# Minibinder edits against a Nostoc tyrosine-type recombinase/integrase

Target sequence, possibly one domain of the protein: MRPPPPTRLPNKHYRSREYLTPSEVRSLLDAAFERKARYAHRDYTLMLMMFRHGLRVGEAVGAKCGLRWDALMWAERQIFITREKGSDSGVHPLRDDELVLLKELREMLPDSKYIFVSERGEVMSTDAVRKLLGRLAAQAGLDIKVHCHMMRHACGYYLVN

Starting binder, 75 residues: MLSKEEMKKKLKIAAAMFSPNPTPVTPEEYQEGIDALIEYLAERYGVVLAESLREQGIDPEVLAYLPRMALRKLQ

The site on this Nostoc recombinase/integrase was mostly helical. Target Phe33, His41, Tyr44, Leu48, Val100 and Leu101 offered aromatic and aliphatic surface, bordered by acids (Asp30, Glu34, Asp96, Asp97, Glu104, Glu107) and by Arg52 and Arg95. The binder met it mainly with helices 2, 3 and 4.

All structures and binding effects described here came from computation, not laboratory measurement. Each round tested an edit on the working design, the best so far, and only improvements were carried forward.

## Helices 3 and 4 and their connecting loop

Round 1 made Ala64Gly in helix 4, where the alanine grazed target Asp30. Predicted binding was improved, and the edit entered the working design. The glycine only brushed target Phe33, so the contacts did not explain the gain.

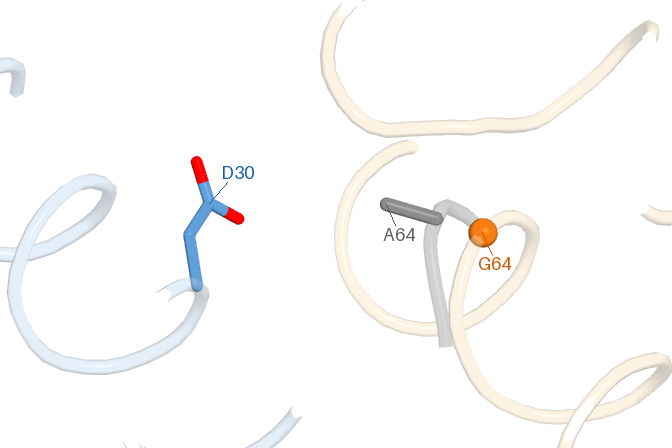
Ala64Gly near target Asp30, with the old side chain gray, the new one orange and target residues blue. These views use one predicted model apiece and draw its polar contacts as dashes; the text follows the consensus of the predictions, so the two can differ.

Round 2 tried Leu49Phe in helix 3. The leucine lay against target Asp96, Leu99, Val100 and Lys103. The variant was a poorer predicted binder. Phenylalanine kept those partners, but contacts shifted elsewhere, with binder Tyr45 no longer resting on target Glu104. The larger ring may have nudged the helices out of place.

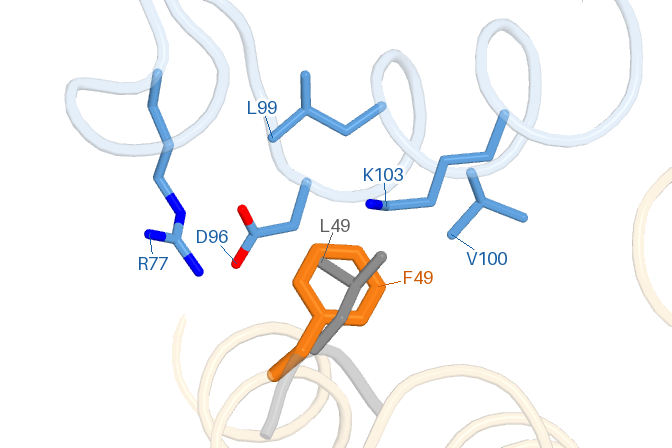
Leu49Phe with target Asp96, Leu99, Val100 and Lys103.

Leu66Met, in round 3, replaced a helix 4 leucine lightly touching target Val100 and Leu101. Predicted binding was greatly reduced, and the binder could not be placed reliably. Such light contacts hardly explained this; the branched leucine may have supported the binder's own fold.

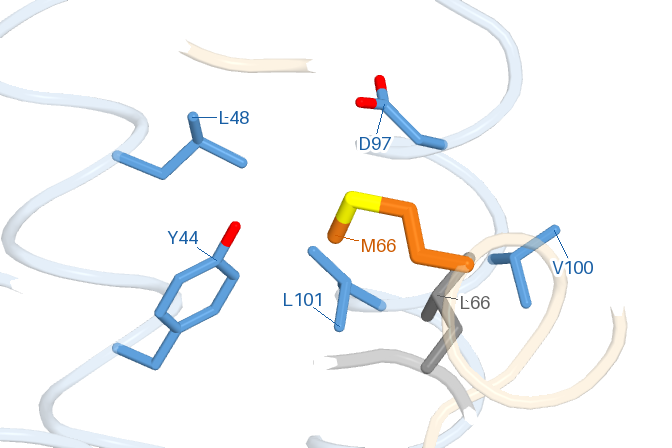
Leu66Met with target Tyr44, Leu48, Val100 and Leu101.

Round 4 tested Asp59Tyr in the loop before helix 4. The aspartate formed salt bridges with target Arg52 and Arg95, though it sat near the like-charged target Asp97. This was a much poorer predicted binder. Tyrosine touched both arginines and target Val160 and hydrogen-bonded to Arg95, but a neutral ring apparently could not replace the charge pairing.

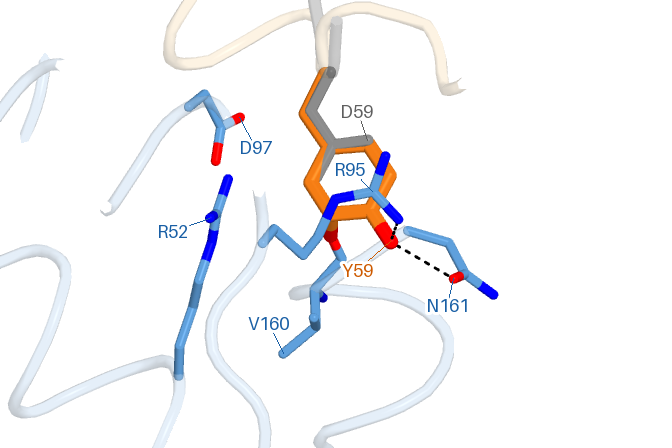
Asp59Tyr with target Arg52, Arg95, Asp97 and Val160.

In round 5, Val62Tyr altered a helix 4 valine nestled against target Leu48 and Asp97. Predicted binding was sharply reduced, leaving no dependable model of the complex. Tyrosine was probably too large for the space.

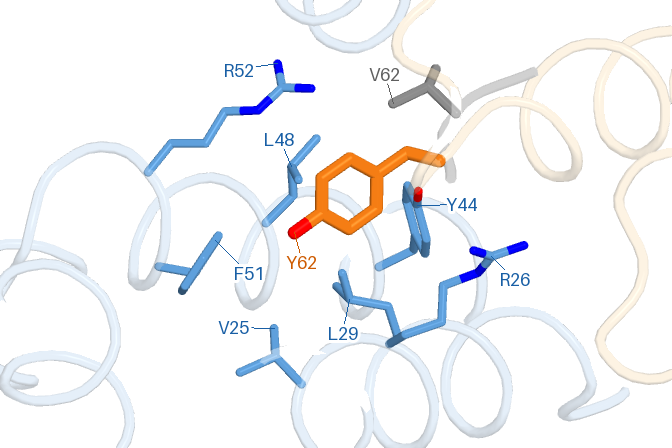
Val62Tyr with target Leu29, Tyr44, Leu48 and Arg52.

Round 6 made Ser52Glu in helix 3, where the serine hydrogen-bonded to target Asp96. The result was a far poorer predicted binder with an uncertain placement. A longer side chain may not have fitted, and its negative charge would also have faced an acidic patch.

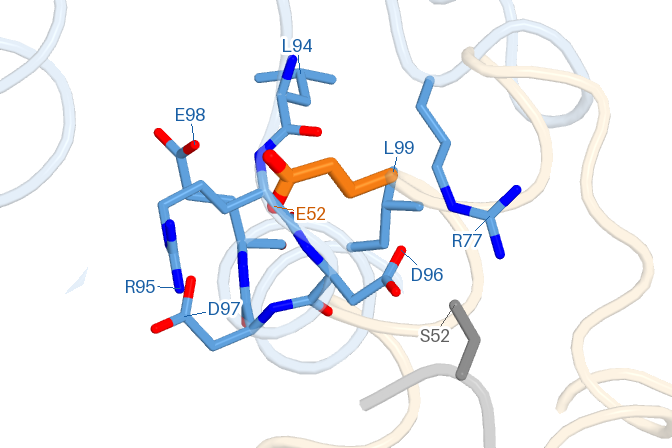
Ser52Glu overlaid on the working design's pose, near target Arg77, Asp96 and Asp97.

## The acidic borders and the Phe33 patch

Round 7 tried Lys73Arg at the end of helix 4, where the lysine touched and salt-bridged target Glu104. Predicted binding was essentially unchanged, so lysine stayed. Arginine kept that pairing and also reached target Glu107, suggesting that either positive side chain served.

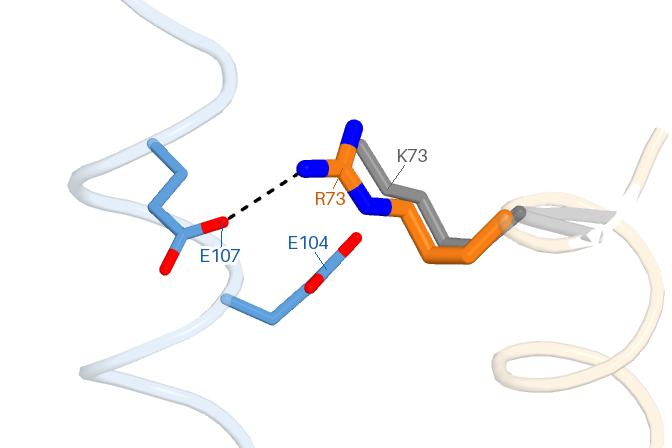
Lys73Arg with target Glu104 and Glu107.

Leu53His followed in round 8, at a helix 3 leucine resting on target Asp96 and Asp97. Predicted binding stayed about the same, and the edit was not kept. Histidine made no lasting contact, and binder Leu49 left target Leu99, Val100 and Lys103. Binder Val47 moved onto target Asp96, Val100 and Lys103, perhaps compensating.

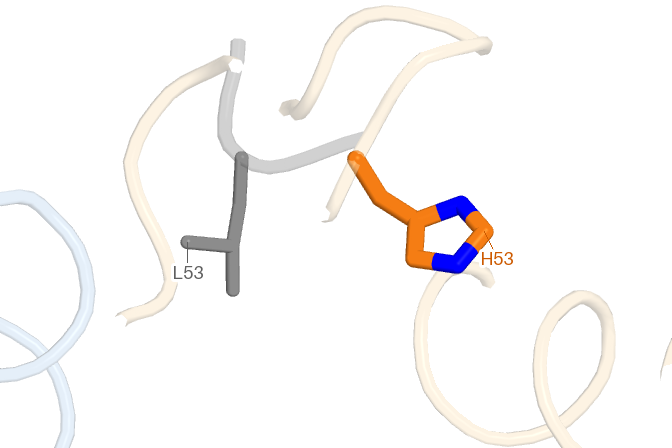
Leu53His, with the earlier binder overlaid on the new pose and no target residue close enough to draw.

Round 9 tested Tyr65Val in helix 4. The tyrosine lay among target Phe33, His41, Tyr44 and Leu101 and hydrogen-bonded to His41. Predicted binding was greatly reduced, and no trustworthy pose emerged. Valine presumably could not fill this aromatic pocket, and it had no hydroxyl to offer.

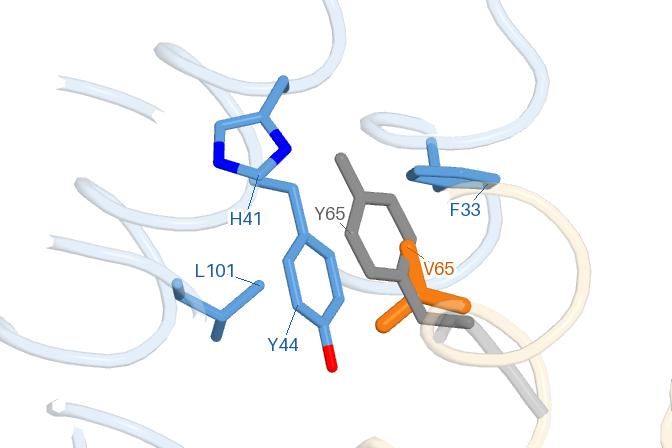
Tyr65Val with target Phe33, His41, Tyr44 and Leu101.

In round 10, Arg68Val changed a helix 4 arginine lying against target Phe33. It gave a poorer predicted binder. Valine still touched the ring, but binder Tyr45 and Gln56 lost close contact with target Glu104 and Arg95, respectively. A long, positive side chain probably better suited this spot beside target Glu34.

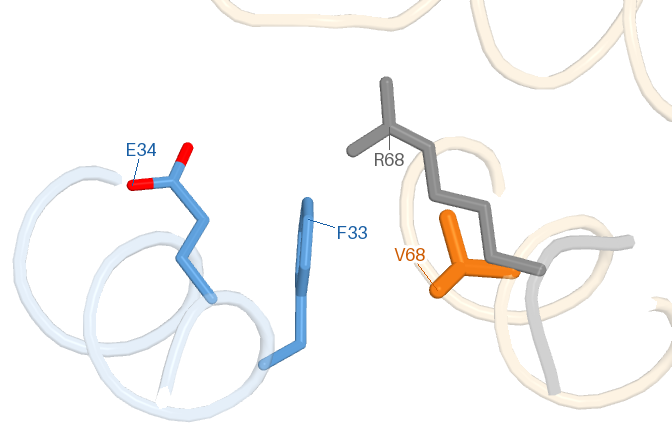
Arg68Val with target Phe33 and Glu34.

Round 11 made Pro20His, at a loop proline that touched target Phe33 in the working design. Predicted binding was about unchanged, and proline remained. Histidine hydrogen-bonded to target Asp30 instead, apparently an even trade.

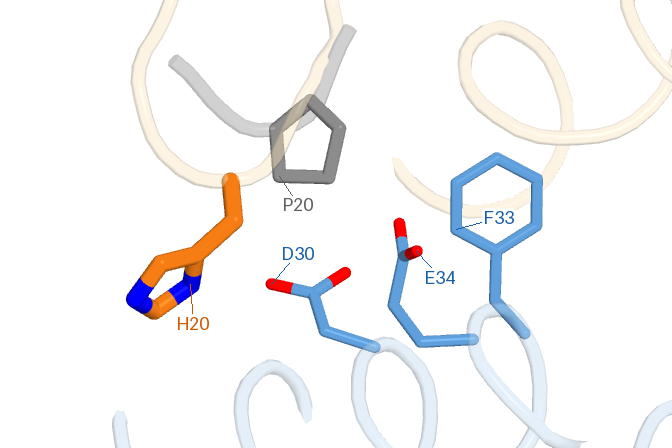
Pro20His with target Asp30, Phe33 and Glu34.

## Helices 1 to 3

Round 12 returned to the serine bonded to target Asp96, with Ser52Lys. This was a much poorer predicted binder, without a reliable pose. Since both glutamate and lysine fared badly, the likelier need was a small hydrogen-bonding side chain rather than a particular charge.

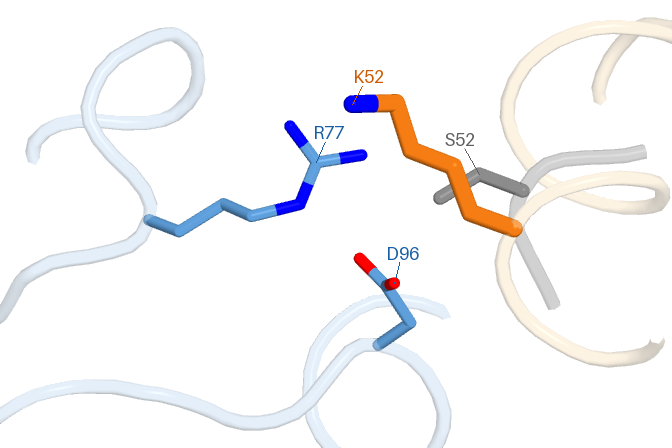
Ser52Lys with target Arg77 and Asp96.

Tyr45Met came in round 13. This helix 2 tyrosine leaned on target Lys103 and Glu104 and hydrogen-bonded to the latter. Predicted binding was severely reduced, and the binder's position became uncertain. Methionine lacked both the flat ring and the hydroxyl, either of which may have mattered.

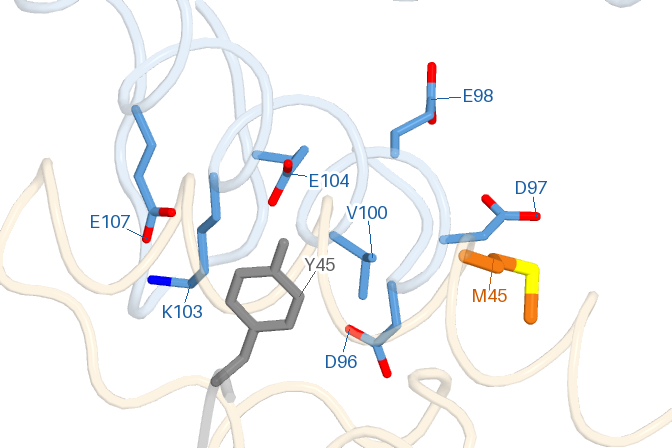
Tyr45Met overlaid on the working design's pose, near target Val100, Lys103 and Glu104.

Round 14 tried Gln56Arg in helix 3. The glutamine touched target Arg95 and Asp96 and hydrogen-bonded to the Asp96 backbone. Predicted binding was reduced. Arginine salt-bridged Asp96 but gave up the backbone bond and approached target Arg77, whose like charge may have offset the new pairing.

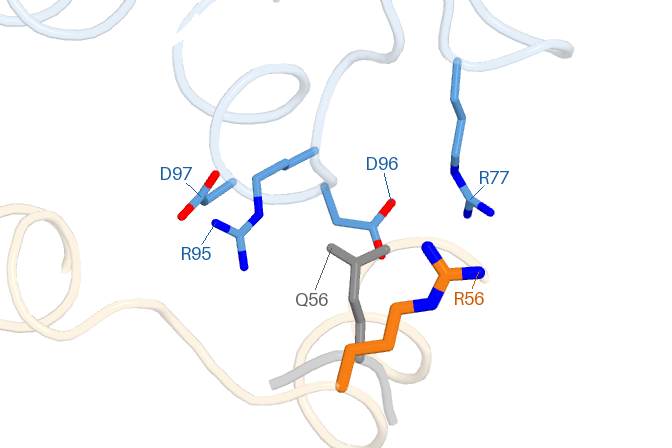
Gln56Arg with target Arg77, Arg95, Asp96 and Asp97.

Round 15 tested Lys10Ala in helix 1, at a lysine with no persistent target contact. The variant was a far poorer predicted binder and could not be docked with confidence. Interface contacts offered no explanation, though an effect on the binder's fold was possible.

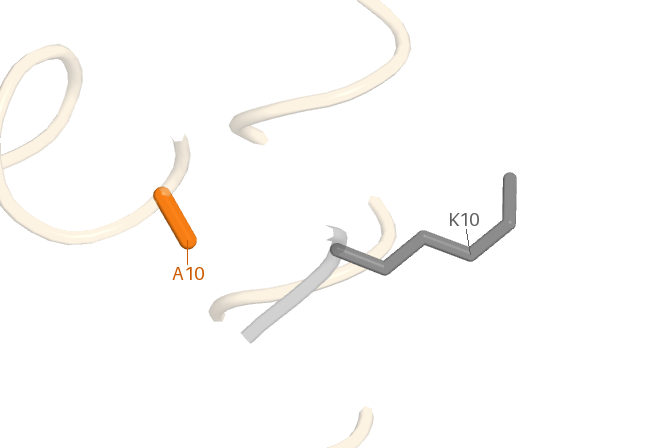
Lys10Ala overlaid on the working design's pose, with no target residue close enough to draw.

## Helix 4 and the Asp96 patch

In round 16, Pro67Ile replaced a helix 4 proline that had no regular contact with the target. This gave a better predicted binder, which became the working design. Isoleucine also stayed clear of the target. Binder Tyr45, Asp59 and Met69 each lost a contact, and binder Glu61 neared the like-charged target Asp30, so contacts did not account for the gain. Restoring the backbone hydrogen bond that proline cannot donate may have steadied the helix.

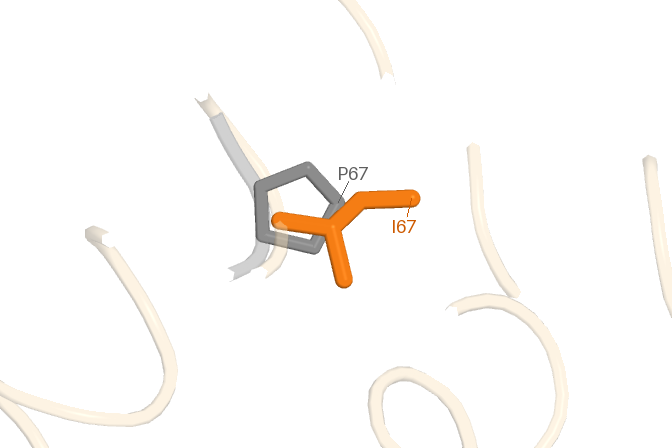
Pro67Ile, with no target residue close enough to draw.

Round 17 made Leu53Tyr, again at the leucine against target Asp96 and Asp97. Predicted binding was reduced. Tyrosine kept both partners and made a backbone hydrogen bond to Asp96, but binder Gln56 lost its hold on that residue. Unlike histidine, this larger ring stayed on the patch and may have crowded its neighbor.

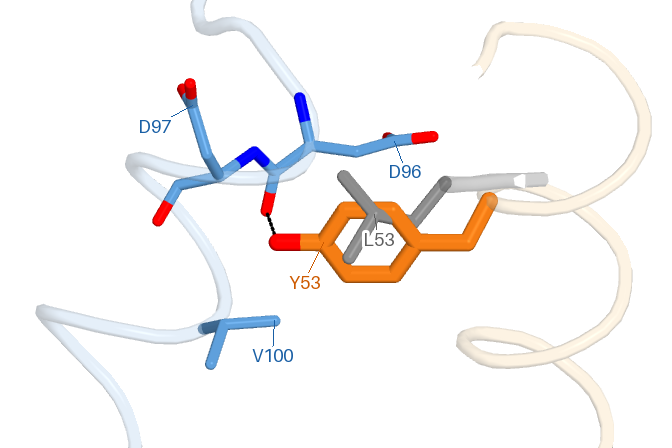
Leu53Tyr with target Asp96, Asp97 and Val100.

Round 18 tried Met69Tyr in helix 4, where methionine rested on target Glu104. It was a poorer predicted binder, although tyrosine added contact with target His41 and a hydrogen bond to Glu104, and binder Ser52 bonded to target Arg77. These added contacts left the decline unexplained.

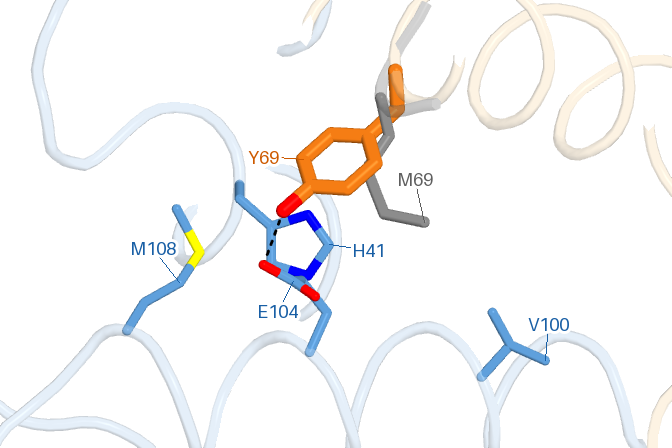
Met69Tyr with target His41, Val100 and Glu104.

Round 19 tested Glu61His near the start of helix 4. The glutamate salt-bridged target Arg26 and made a backbone hydrogen bond to target Tyr44, but sat near target Asp30. Predicted binding was improved, and the edit was kept. Histidine lay against target Leu29, Asp30 and Tyr44 and hydrogen-bonded to the last two. Trading repulsion for a well-fitted polar ring probably outweighed the lost salt bridge.

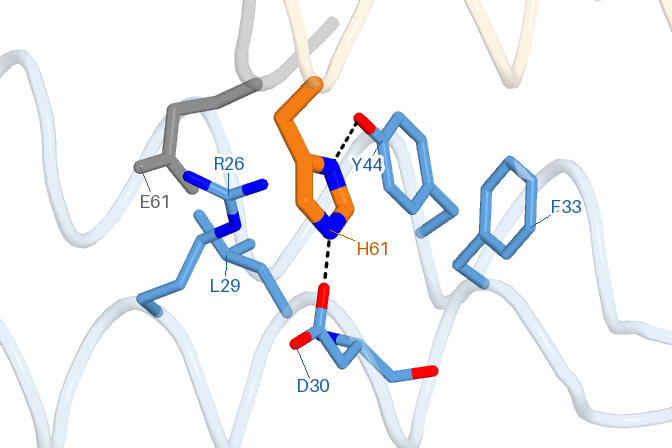
Glu61His with target Arg26, Leu29, Asp30 and Tyr44.

## The complete interface

The best design combined Ala64Gly, Pro67Ile and Glu61His. It was a far better predicted binder than the start, with a confidently modelled interface.

Final sequence: MLSKEEMKKKLKIAAAMFSPNPTPVTPEEYQEGIDALIEYLAERYGVVLAESLREQGIDPHVLGYLIRMALRKLQ

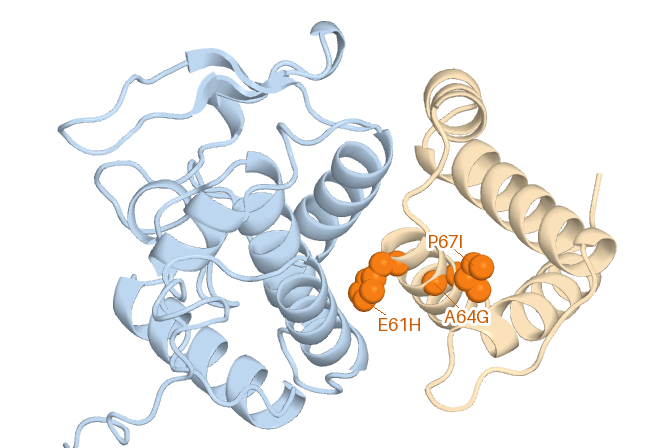
The final complex, with the target pale blue, the binder pale orange and side chains differing from the start as orange spheres.

On helix 4, the predictions favored binder Tyr65 in the pocket around target His41, compact Val62 against target Leu48, and His61 beside target Asp30 and Tyr44. They preferred Arg68 over valine at target Phe33, and accepted lysine or arginine at binder position 73, facing target Glu104. Binder Gly64, Leu66, Ile67 and Lys10 were also favored, despite little or no target contact.

Across the rest of the site, they favored binder Tyr45 hydrogen-bonded to target Glu104, aliphatic Leu49 against target Val100, small Ser52 and neutral Gln56 at target Asp96, and acidic Asp59 at target Arg52. Binder Arg44 paired with target Glu104 and Glu107 but was never varied.

The predictions argued against bulky aromatic replacements at binder positions 49, 59, 62 and 69, tyrosine at 53, long charged side chains at 52, and removing the tyrosine at 45 or 65.